Mutating a nanobody against Schistosoma adenosine kinase

The target was adenosine kinase from Schistosoma, possibly a single domain of it: MRNLPEGYVFGMGNPLLDILVDADDYMYERYELQKDNAILAEEKHMEIYEEIQKRKDAKYVAGGATLNTVKMIQWILQKPFVCSYVGCIGSDLPGKYIKNDCRGLDVLTDFQITTKPLKTGKVAILISENLRSMVTYLGAACDLSLAHIEQPHVWSLVEKAQVYYIAVSLNCVI

The starting nanobody, numbered sequentially along its chain rather than by an antibody scheme, was: EVQLVESGGGLVQAGGSLRLSCVASGIDISDDLLAWYRQPPGNERDWVATILGTFRHYADSVKGRFTVSRDNAKNTLYLQMNSLEPEDTATYYCWDKDNDIWGQGTLVTVSS

Predicted starting complex, target first:
Amino acid sequence: MRNLPEGYVFGMGNPLLDILVDADDYMYERYELQKDNAILAEEKHMEIYEEIQKRKDAKYVAGGATLNTVKMIQWILQKPFVCSYVGCIGSDLPGKYIKNDCRGLDVLTDFQITTKPLKTGKVAILISENLRSMVTYLGAACDLSLAHIEQPHVWSLVEKAQVYYIAVSLNCVI
Amino acid sequence: EVQLVESGGGLVQAGGSLRLSCVASGIDISDDLLAWYRQPPGNERDWVATILGTFRHYADSVKGRFTVSRDNAKNTLYLQMNSLEPEDTATYYCWDKDNDIWGQGTLVTVSS
């Protein structure tokens, strides 16, 4: 059986903090949302994040499509540091949460911390029965730069890997 | 006050060994991504080694000769340097990448 070495998988994408709440019809109406949909936040949605974070039922999960895949690989393999992950987060509590969650799973994270006035990306996930509506603010995730990736200690992770799992968004050109 | 302080540098003949230390104060570095960099005279800083938990990774130029390690109880990062060559002459810096804190550096000179 093949044993996967450390650094075998290199992941890159949009680290996001998922914020899950049970939503009522008022919230869907106020923010003009459909109950089974996924969108990028527009100006009219921007208050949703602060509103749901005040809720006692809010649950927080480190997410993002590529990051979820990397976390799953690490969880299944039960061998530390098989996966590395690069993305951009803010200098804020959501960013720290994402980093700590990944490190707790032994994912080798090397995050860029944005110097721009951007917050860590977030997804508002409104749950009604078995349907979910997702509103994404990409924030700092869009600030991932080539300069960060080309740093010698980061590039060495790219060179070490054999498998590359990279999510590309047309709204976030690296 | 938060700081990293390197020590253990000095003058050594080619083929010799040195052990560098980096002691952290004001922060706990146990769970951090840490690295050694070096700056040869008149050149830019070059990456030497990275450590996170049990993960260790080395630049090709030092692989097999240098070993990075840590002692969490002493809040200290180490670099064991063996089979030293004149090209290893540099000021060596430790870096806590997660907190973006650099030490002041320790000079290593490898002669003859």
């Amino acid at each position: 059986m093949r044993n996967l070495p450390e650094g075998y998988v290199f992941g890159m994408g949009n680290p996001l903090l998922d914020i899950l709440v049970d939503a009522d019809d008022y919230m869907y109406e106020r923010y003009e949302l459909q109950k089974d949909n996924a969108i990028l936040a527009e100006e009219k949605h921007m208050e949703i994040y602060e509103e749901i974070q005040k809720r006692k039922d809010a649950k927080y999960v480190a997410g993002g499509a590529t990051l979820n895949t990397v976390k799953m690989i690490q969880w299944i393999l039960q061998k530390p540091f098989v996966c590395s992950y690069v993305g951009c987060i803010g200098s804020d509590l959501p960013g720290k949460y994402i980093k700590n969650d990944c490190r707790g799973l032994d994912v080798l994270t090397d995050f860029q911390i944005t110097t721009k006035p951007l917050k860590t990306g977030k997804v508002a996930i409104l749950i009604s029965e078995n349907l979910r509506s997702m509103v994404t603010y990409l924030g700092a995730a869009c600030d991932l730069s080539l300069a960060h990736i080309e740093q010698p200690h980061v590039w060495s992770l790219v060179e070490k890997a054999q498998v590359y799992y990279i999510a590309v968004s047309l709204n976030c050109v690296i | 006050e938060v700081q990293l302080v390197e020590s253990g540098g000095g003058l050594v003949q080619a083929g010799g060994s040195l052990r560098l230390s980096c002691v952290a104060s004001g922060i706990d570095i146990s769970d951090d991504l840490l690295a050694w960099y070096r700056q040869p005279p008149g050149n830019e800083r070059d990456w030497v080694a990275t450590i996170l938990g049990t993960f260790r990774h080395y630049a090709d130029s030092v692989k097999g000769r240098f070993t990075v390690s840590r002692d969490n109880a002493k809040n200290t990062l180490y670099l064991q340097m063996n089979s030293l060559e004149p090209e290893d002459t540099a000021t060596y810096y430790c870096w806590d990448k997660d907190n973006d804190i650099w030490g002041q550096g320790t000079l290593v000179t490898v002669s003859s």

All structures and effects on binding below are a prediction model's best guesses, and none was measured.

The first round made L33W/G53R. In the nanobody's CDR1, L33 had rested against the target's D110, while G53 in CDR2 had only grazed the target's F81. The calculation favored the pair, and it became the parent sequence. W33 now lay against the target's L108, and R53 leaned on F81 and formed a salt bridge with D106. Elsewhere, the binder's D98 gained a salt bridge to the target's K99, and its L52 lost touch with L108. A nonpolar neighbor for the indole and an acidic partner for the arginine could each have helped, so neither mutation can take sole credit.

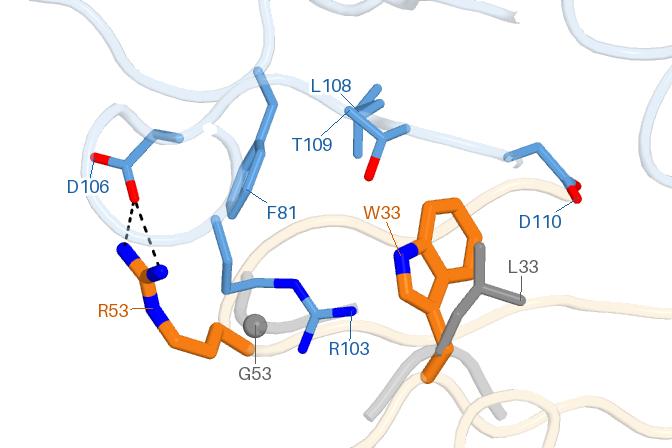
L33W/G53R near the target's F81, D106, L108 and D110, with old side chains in gray, new ones in orange and target residues in blue. Each close-up shows one of several predicted models, with close polar atoms joined by dashes; the discussion ignores those that don't recur across predictions.

Round 2 tested D98S in CDR3, where the aspartate had formed salt bridges with K99 and R103 on a target helix. This mutation was computed to be strongly unfavorable and was dropped. The model could no longer place the nanobody with confidence. Serine is short and uncharged, so the likely cause was the loss of a charge pairing that anchored the loop.

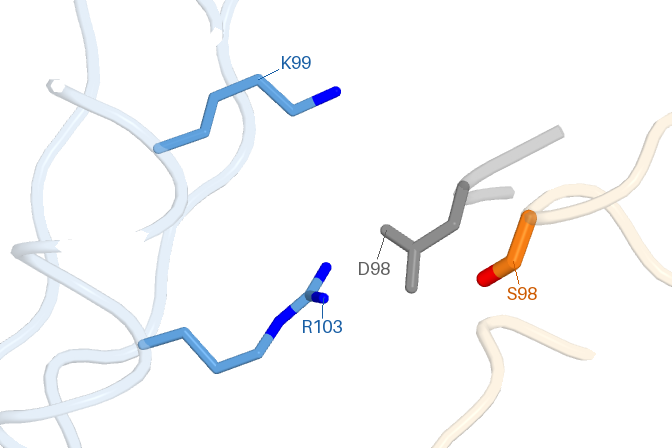
D98S beside the target's K99 and R103.

Next came L52W, at a CDR2 leucine that had sat against the target's F81 and R103. It was computed to be favorable and joined the parent sequence. The tryptophan kept those neighbors and also reached D106, V107 and L108 in a target loop. The binder's D31 gained a salt bridge to R103, and its R53 hydrogen-bonded to the R103 backbone, although this brought the positive side chains close together. The broad indole probably covered a patch that leucine had only partly filled.

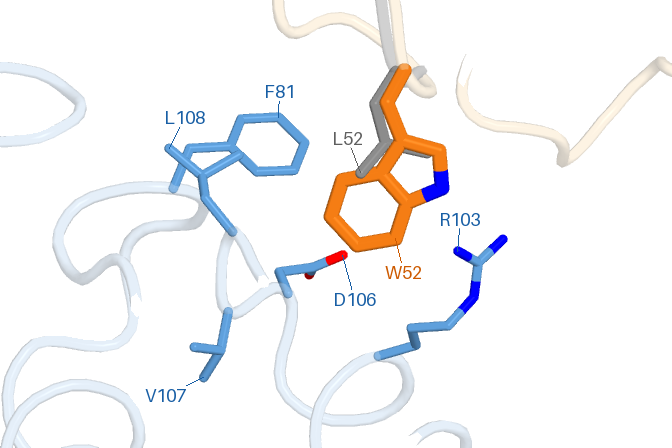
L52W among the target's F81, R103, D106, V107 and L108.

Round 4 combined W52Y/H57Y. W52 had spanned that same patch, and H57, also in CDR2, had hydrogen-bonded to the target's S156 while lying against S156 and K160. The calculation strongly disfavored the pair, so the parent sequence stood. Y52 touched only F81, and Y57 stayed against S156 and K160 without the hydrogen bonds. The binder's D31 also lost its backbone hydrogen bond to R103, and D98 lost its salt bridges. Tyrosine seemed a poor substitute for the wider indole, though the change at 57 may have shared the blame.

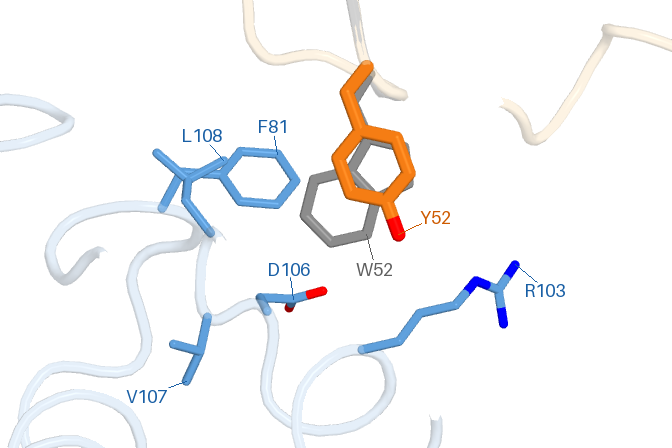
W52Y with the target's F81, R103, D106, V107 and L108.

In round 5 the mutation was K97R, at a CDR3 lysine that had lain against the target's D110 in a salt bridge. The calculation was essentially indifferent, and the lysine stayed. Arginine preserved the D110 contacts and added a hydrogen bond to the backbone of the target's T109, while the binder's Y37 gained contacts with P152 and H153. However, R97 also approached the target's positively charged R103, and repulsion may have offset these gains.

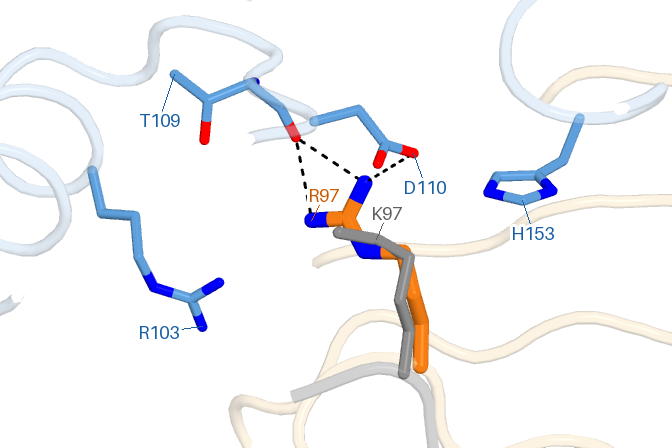
K97R near the target's R103, T109, D110 and H153.

Round 6 tried W95H, replacing a CDR3 tryptophan that had pressed against the target's H153. This was disfavored by the calculation and was not kept. The smaller histidine made no lasting contact with the target. In addition, the binder's H57 lost its hydrogen bond to the S156 backbone, and K97 fitted less closely against D110. In this parent sequence, the large ring apparently helped to seat its neighbors.

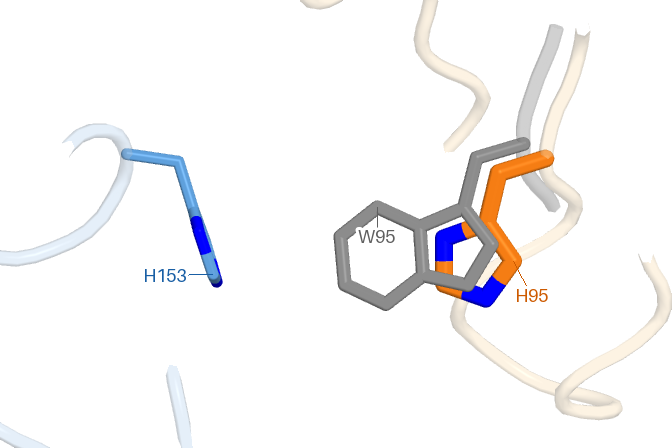
W95H opposite the target's H153.

Round 7 introduced H57N/W95H/K97R/D100N. H57 had engaged the target's S156 and K160, W95 had touched H153, and K97 had paired with D110, whereas the binder's D100 in CDR3 had no regular partner. The set was computed to be favorable, and all of it entered the parent sequence. N57 kept a hydrogen bond to S156, and R97 held D110 and bonded to the T109 backbone, this time without crowding R103. Neither H95 nor N100 made consistent contact. The binder's Y37 lost its hydrogen bond to H153, and its D60 came near the target's like-charged E159. These contacts do not readily explain the gain. Since W95H alone had been unfavorable and K97R neutral, either the other mutations made the difference or the effects depended on one another.

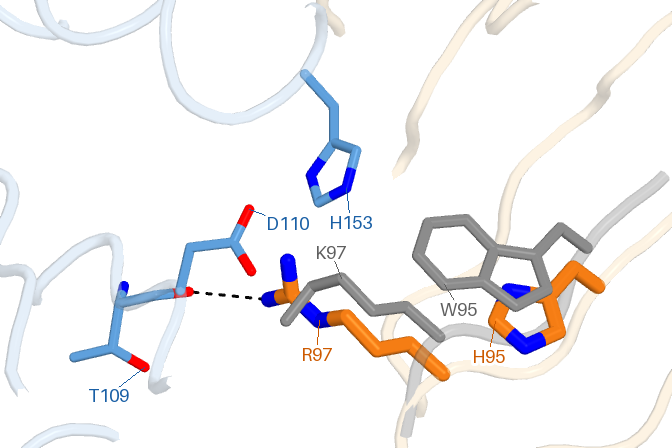
K97R and W95H near the target's T109, D110 and H153.

Round 8 restored starting residues with W33L/N57H. W33 had rested on the target's L108, and N57 had hydrogen-bonded to S156. The calculation disfavored this by a wide margin, and it was discarded. L33 lay against D110 and H153 instead of L108, while H57 still bonded to S156. The binder's T50 picked up H153 and its W52 regained V107, but R97 lost its T109 hydrogen bond and its close fit against D110. One plausible reading is that the bulky W33 had helped position CDR3, although N57H was not tested separately.

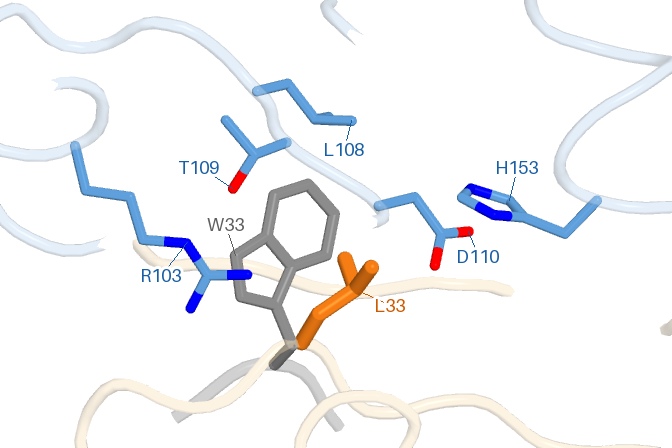
W33L with the target's R103, L108, T109, D110 and H153.

The mutations in round 9 were W33L/W52M/R53K/N57E. Beforehand, W33 had touched the target's L108, and W52 had covered F81, R103, D106 and L108. R53 had bonded to D106 and the R103 backbone, and N57 to S156. The combination was computed to be highly unfavorable, leaving the parent sequence unchanged. L33 shifted to D110, M52 fell short of D106, and the binder's R97 again lost T109. K53 preserved the arginine's polar contacts, and E57 traded S156 for a salt bridge with K160. That new charge pair did not rescue the design, perhaps because flexible aliphatic chains could not replace the shape of the tryptophans.

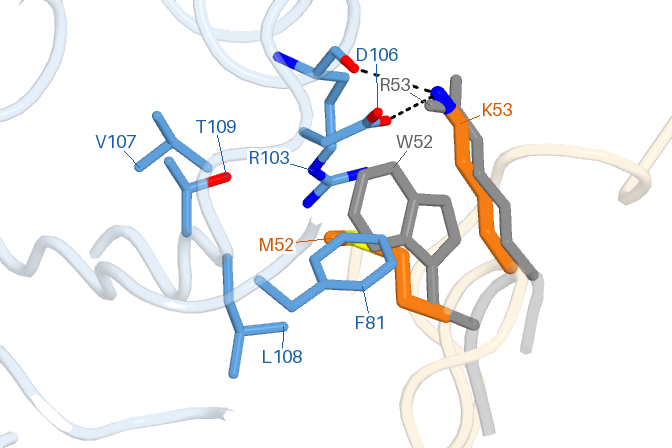
W52M and R53K near the target's F81, R103, D106 and L108.

Round 10 made D31E/D98T at residues that had both held the target's R103, D31 of CDR1 through a backbone hydrogen bond and D98 through a salt bridge. The pair was heavily disfavored by the calculation and set aside. No reliable binding arrangement emerged. Threonine, like serine earlier, removed the negative charge at 98, which could account for the result, so the effect of D31E remained unknown.

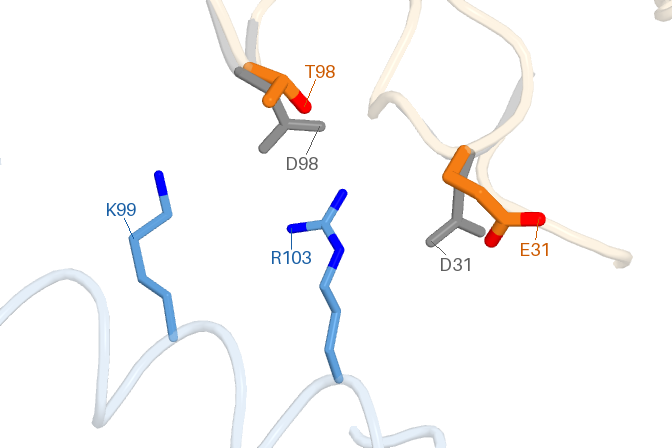
D98T and D31E, laid onto the parent sequence's pose, beside the target's K99 and R103.

Round 11 examined R97N. The arginine had lain along the target's D110, forming a salt bridge with it and a hydrogen bond to the T109 backbone. The change was computed to be unfavorable, and R97 remained. Asparagine only brushed D110. It presumably lacked both the reach and the positive charge that lysine and arginine offered this acidic site.

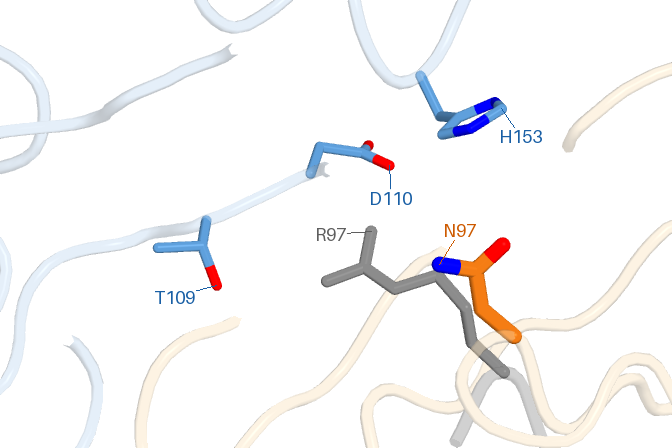
R97N near the target's T109, D110 and H153.

In round 12, R97Y/D98E altered the arginine that held the target's T109 and D110 and the aspartate that paired with R103. The calculation disfavored this variant, and it was not carried forward. Y97 lay against H153 instead, while E98 formed salt bridges with K99 and R103. The binder's Y37 regained its hydrogen bond to H153, and F55 touched L157. Because glutamate preserved the charge pairing at 98, losing the D110 salt bridge was the likelier cost.

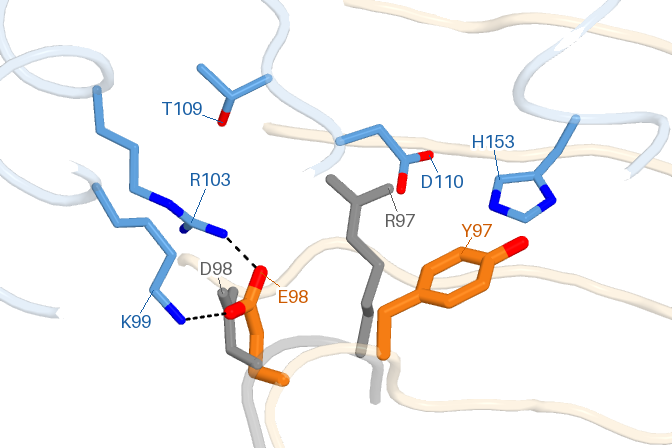
R97Y/D98E with the target's K99, R103, T109, D110 and H153.

Round 13 brought T54Y/N57Y/Y58S/D98W. In CDR2, T54 had skimmed the target's F81, N57 had bonded to S156, and Y58 had no persistent contact; in CDR3, D98 had paired with R103. This set was computed to be very unfavorable and was rejected. The model found no convincing placement for the nanobody. That matched the other variants lacking an acid at 98, though the CDR2 mutations could also have contributed.

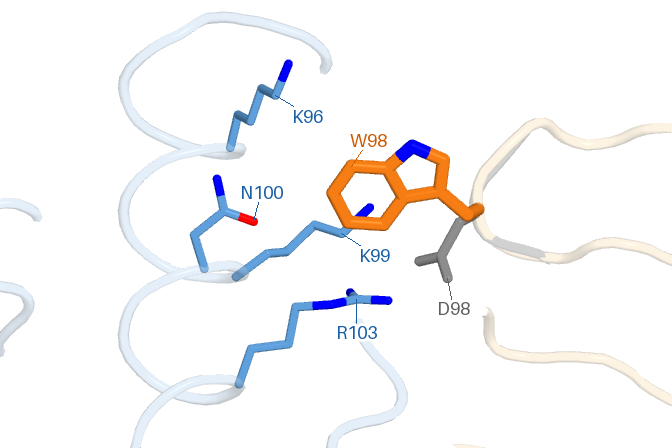
D98W, laid onto the parent sequence's pose, near the target's K96, K99, N100 and R103.

Round 14 tested N57D/R97P, where N57 had bonded to the target's S156 and R97 to T109 and D110. The calculation strongly disfavored it, so the parent sequence was retained. The predicted docking became too uncertain to read contacts from. Proline removed the positive charge and may have distorted CDR3, while aspartate added a negative charge near the target helix carrying E159. Either might have been responsible.

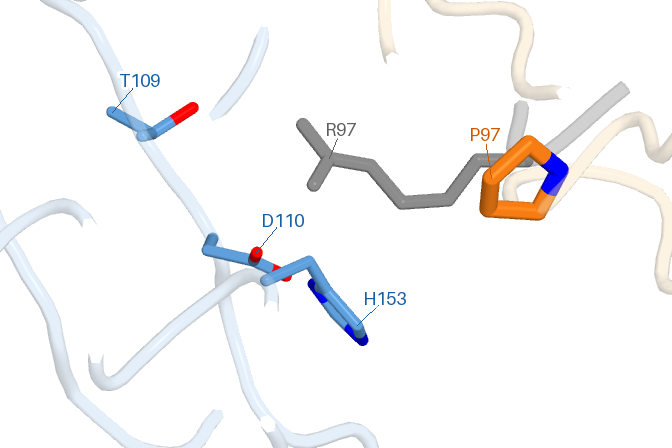
R97P, laid onto the parent sequence's pose, near the target's T109, D110 and H153.

Round 15 paired T54V/N57S, changing a threonine in slight contact with the target's F81 and the asparagine bonded to S156. Both were dropped after the pair was computed to be strongly unfavorable. Once more the model settled on no trustworthy arrangement. Serine may have been too short to reach S156, or valine may have disturbed the CDR2 turn, but the contacts do not explain so large an effect from such modest changes.

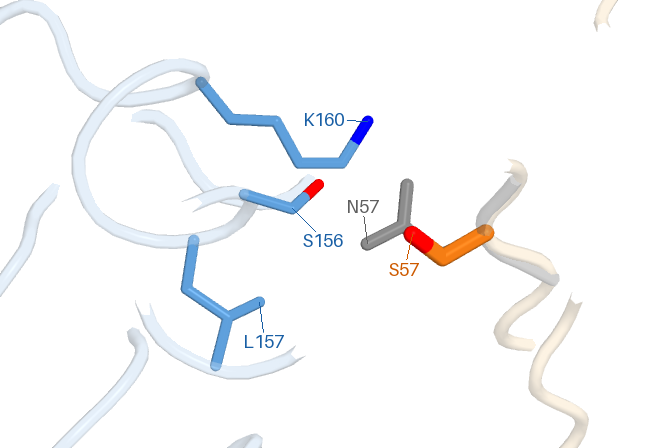
N57S, laid onto the parent sequence's pose, near the target's S156, L157 and K160.

The best design overall was the parent sequence from round 7, carrying L33W/L52W/G53R/H57N/W95H/K97R/D100N. The calculation greatly favored it over the starting nanobody and modelled its interface with confidence.

Its sequence was: EVQLVESGGGLVQAGGSLRLSCVASGIDISDDWLAWYRQPPGNERDWVATIWRTFRNYADSVKGRFTVSRDNAKNTLYLQMNSLEPEDTATYYCHDRDNNIWGQGTLVTVSS

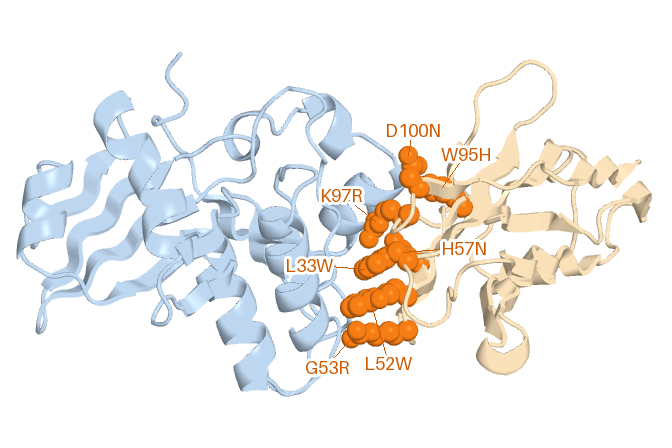
The whole final complex, with the target in pale blue, the nanobody in pale orange and side chains that differ from the start as orange spheres.

For this target, the predictions favored broad aromatic side chains over the patch around its F81 and L108, flanked by complementary charges. On the binder, that meant tryptophan at 52, supported by a single mutation, and tryptophan at 33, supported only in combinations. They also favored an acid at 98 facing the target's R103 and a long basic side chain at 97 facing D110. Arginine at 53 suited the target's D106 and asparagine at 57 suited S156, though neither was isolated. The binder's unchanged F55 and framework W47 completed the modelled interface, F55 against the target's E6, F81, L108 and K160, and W47 against P152, H153 and S156, while D31 kept its backbone hydrogen bond to R103. The predictions argued against neutralizing 97 or 98, shrinking the tryptophans at 33 and 52, and assuming that an extra contact, or a mutation's effect in one parent sequence, guarantees the outcome in another.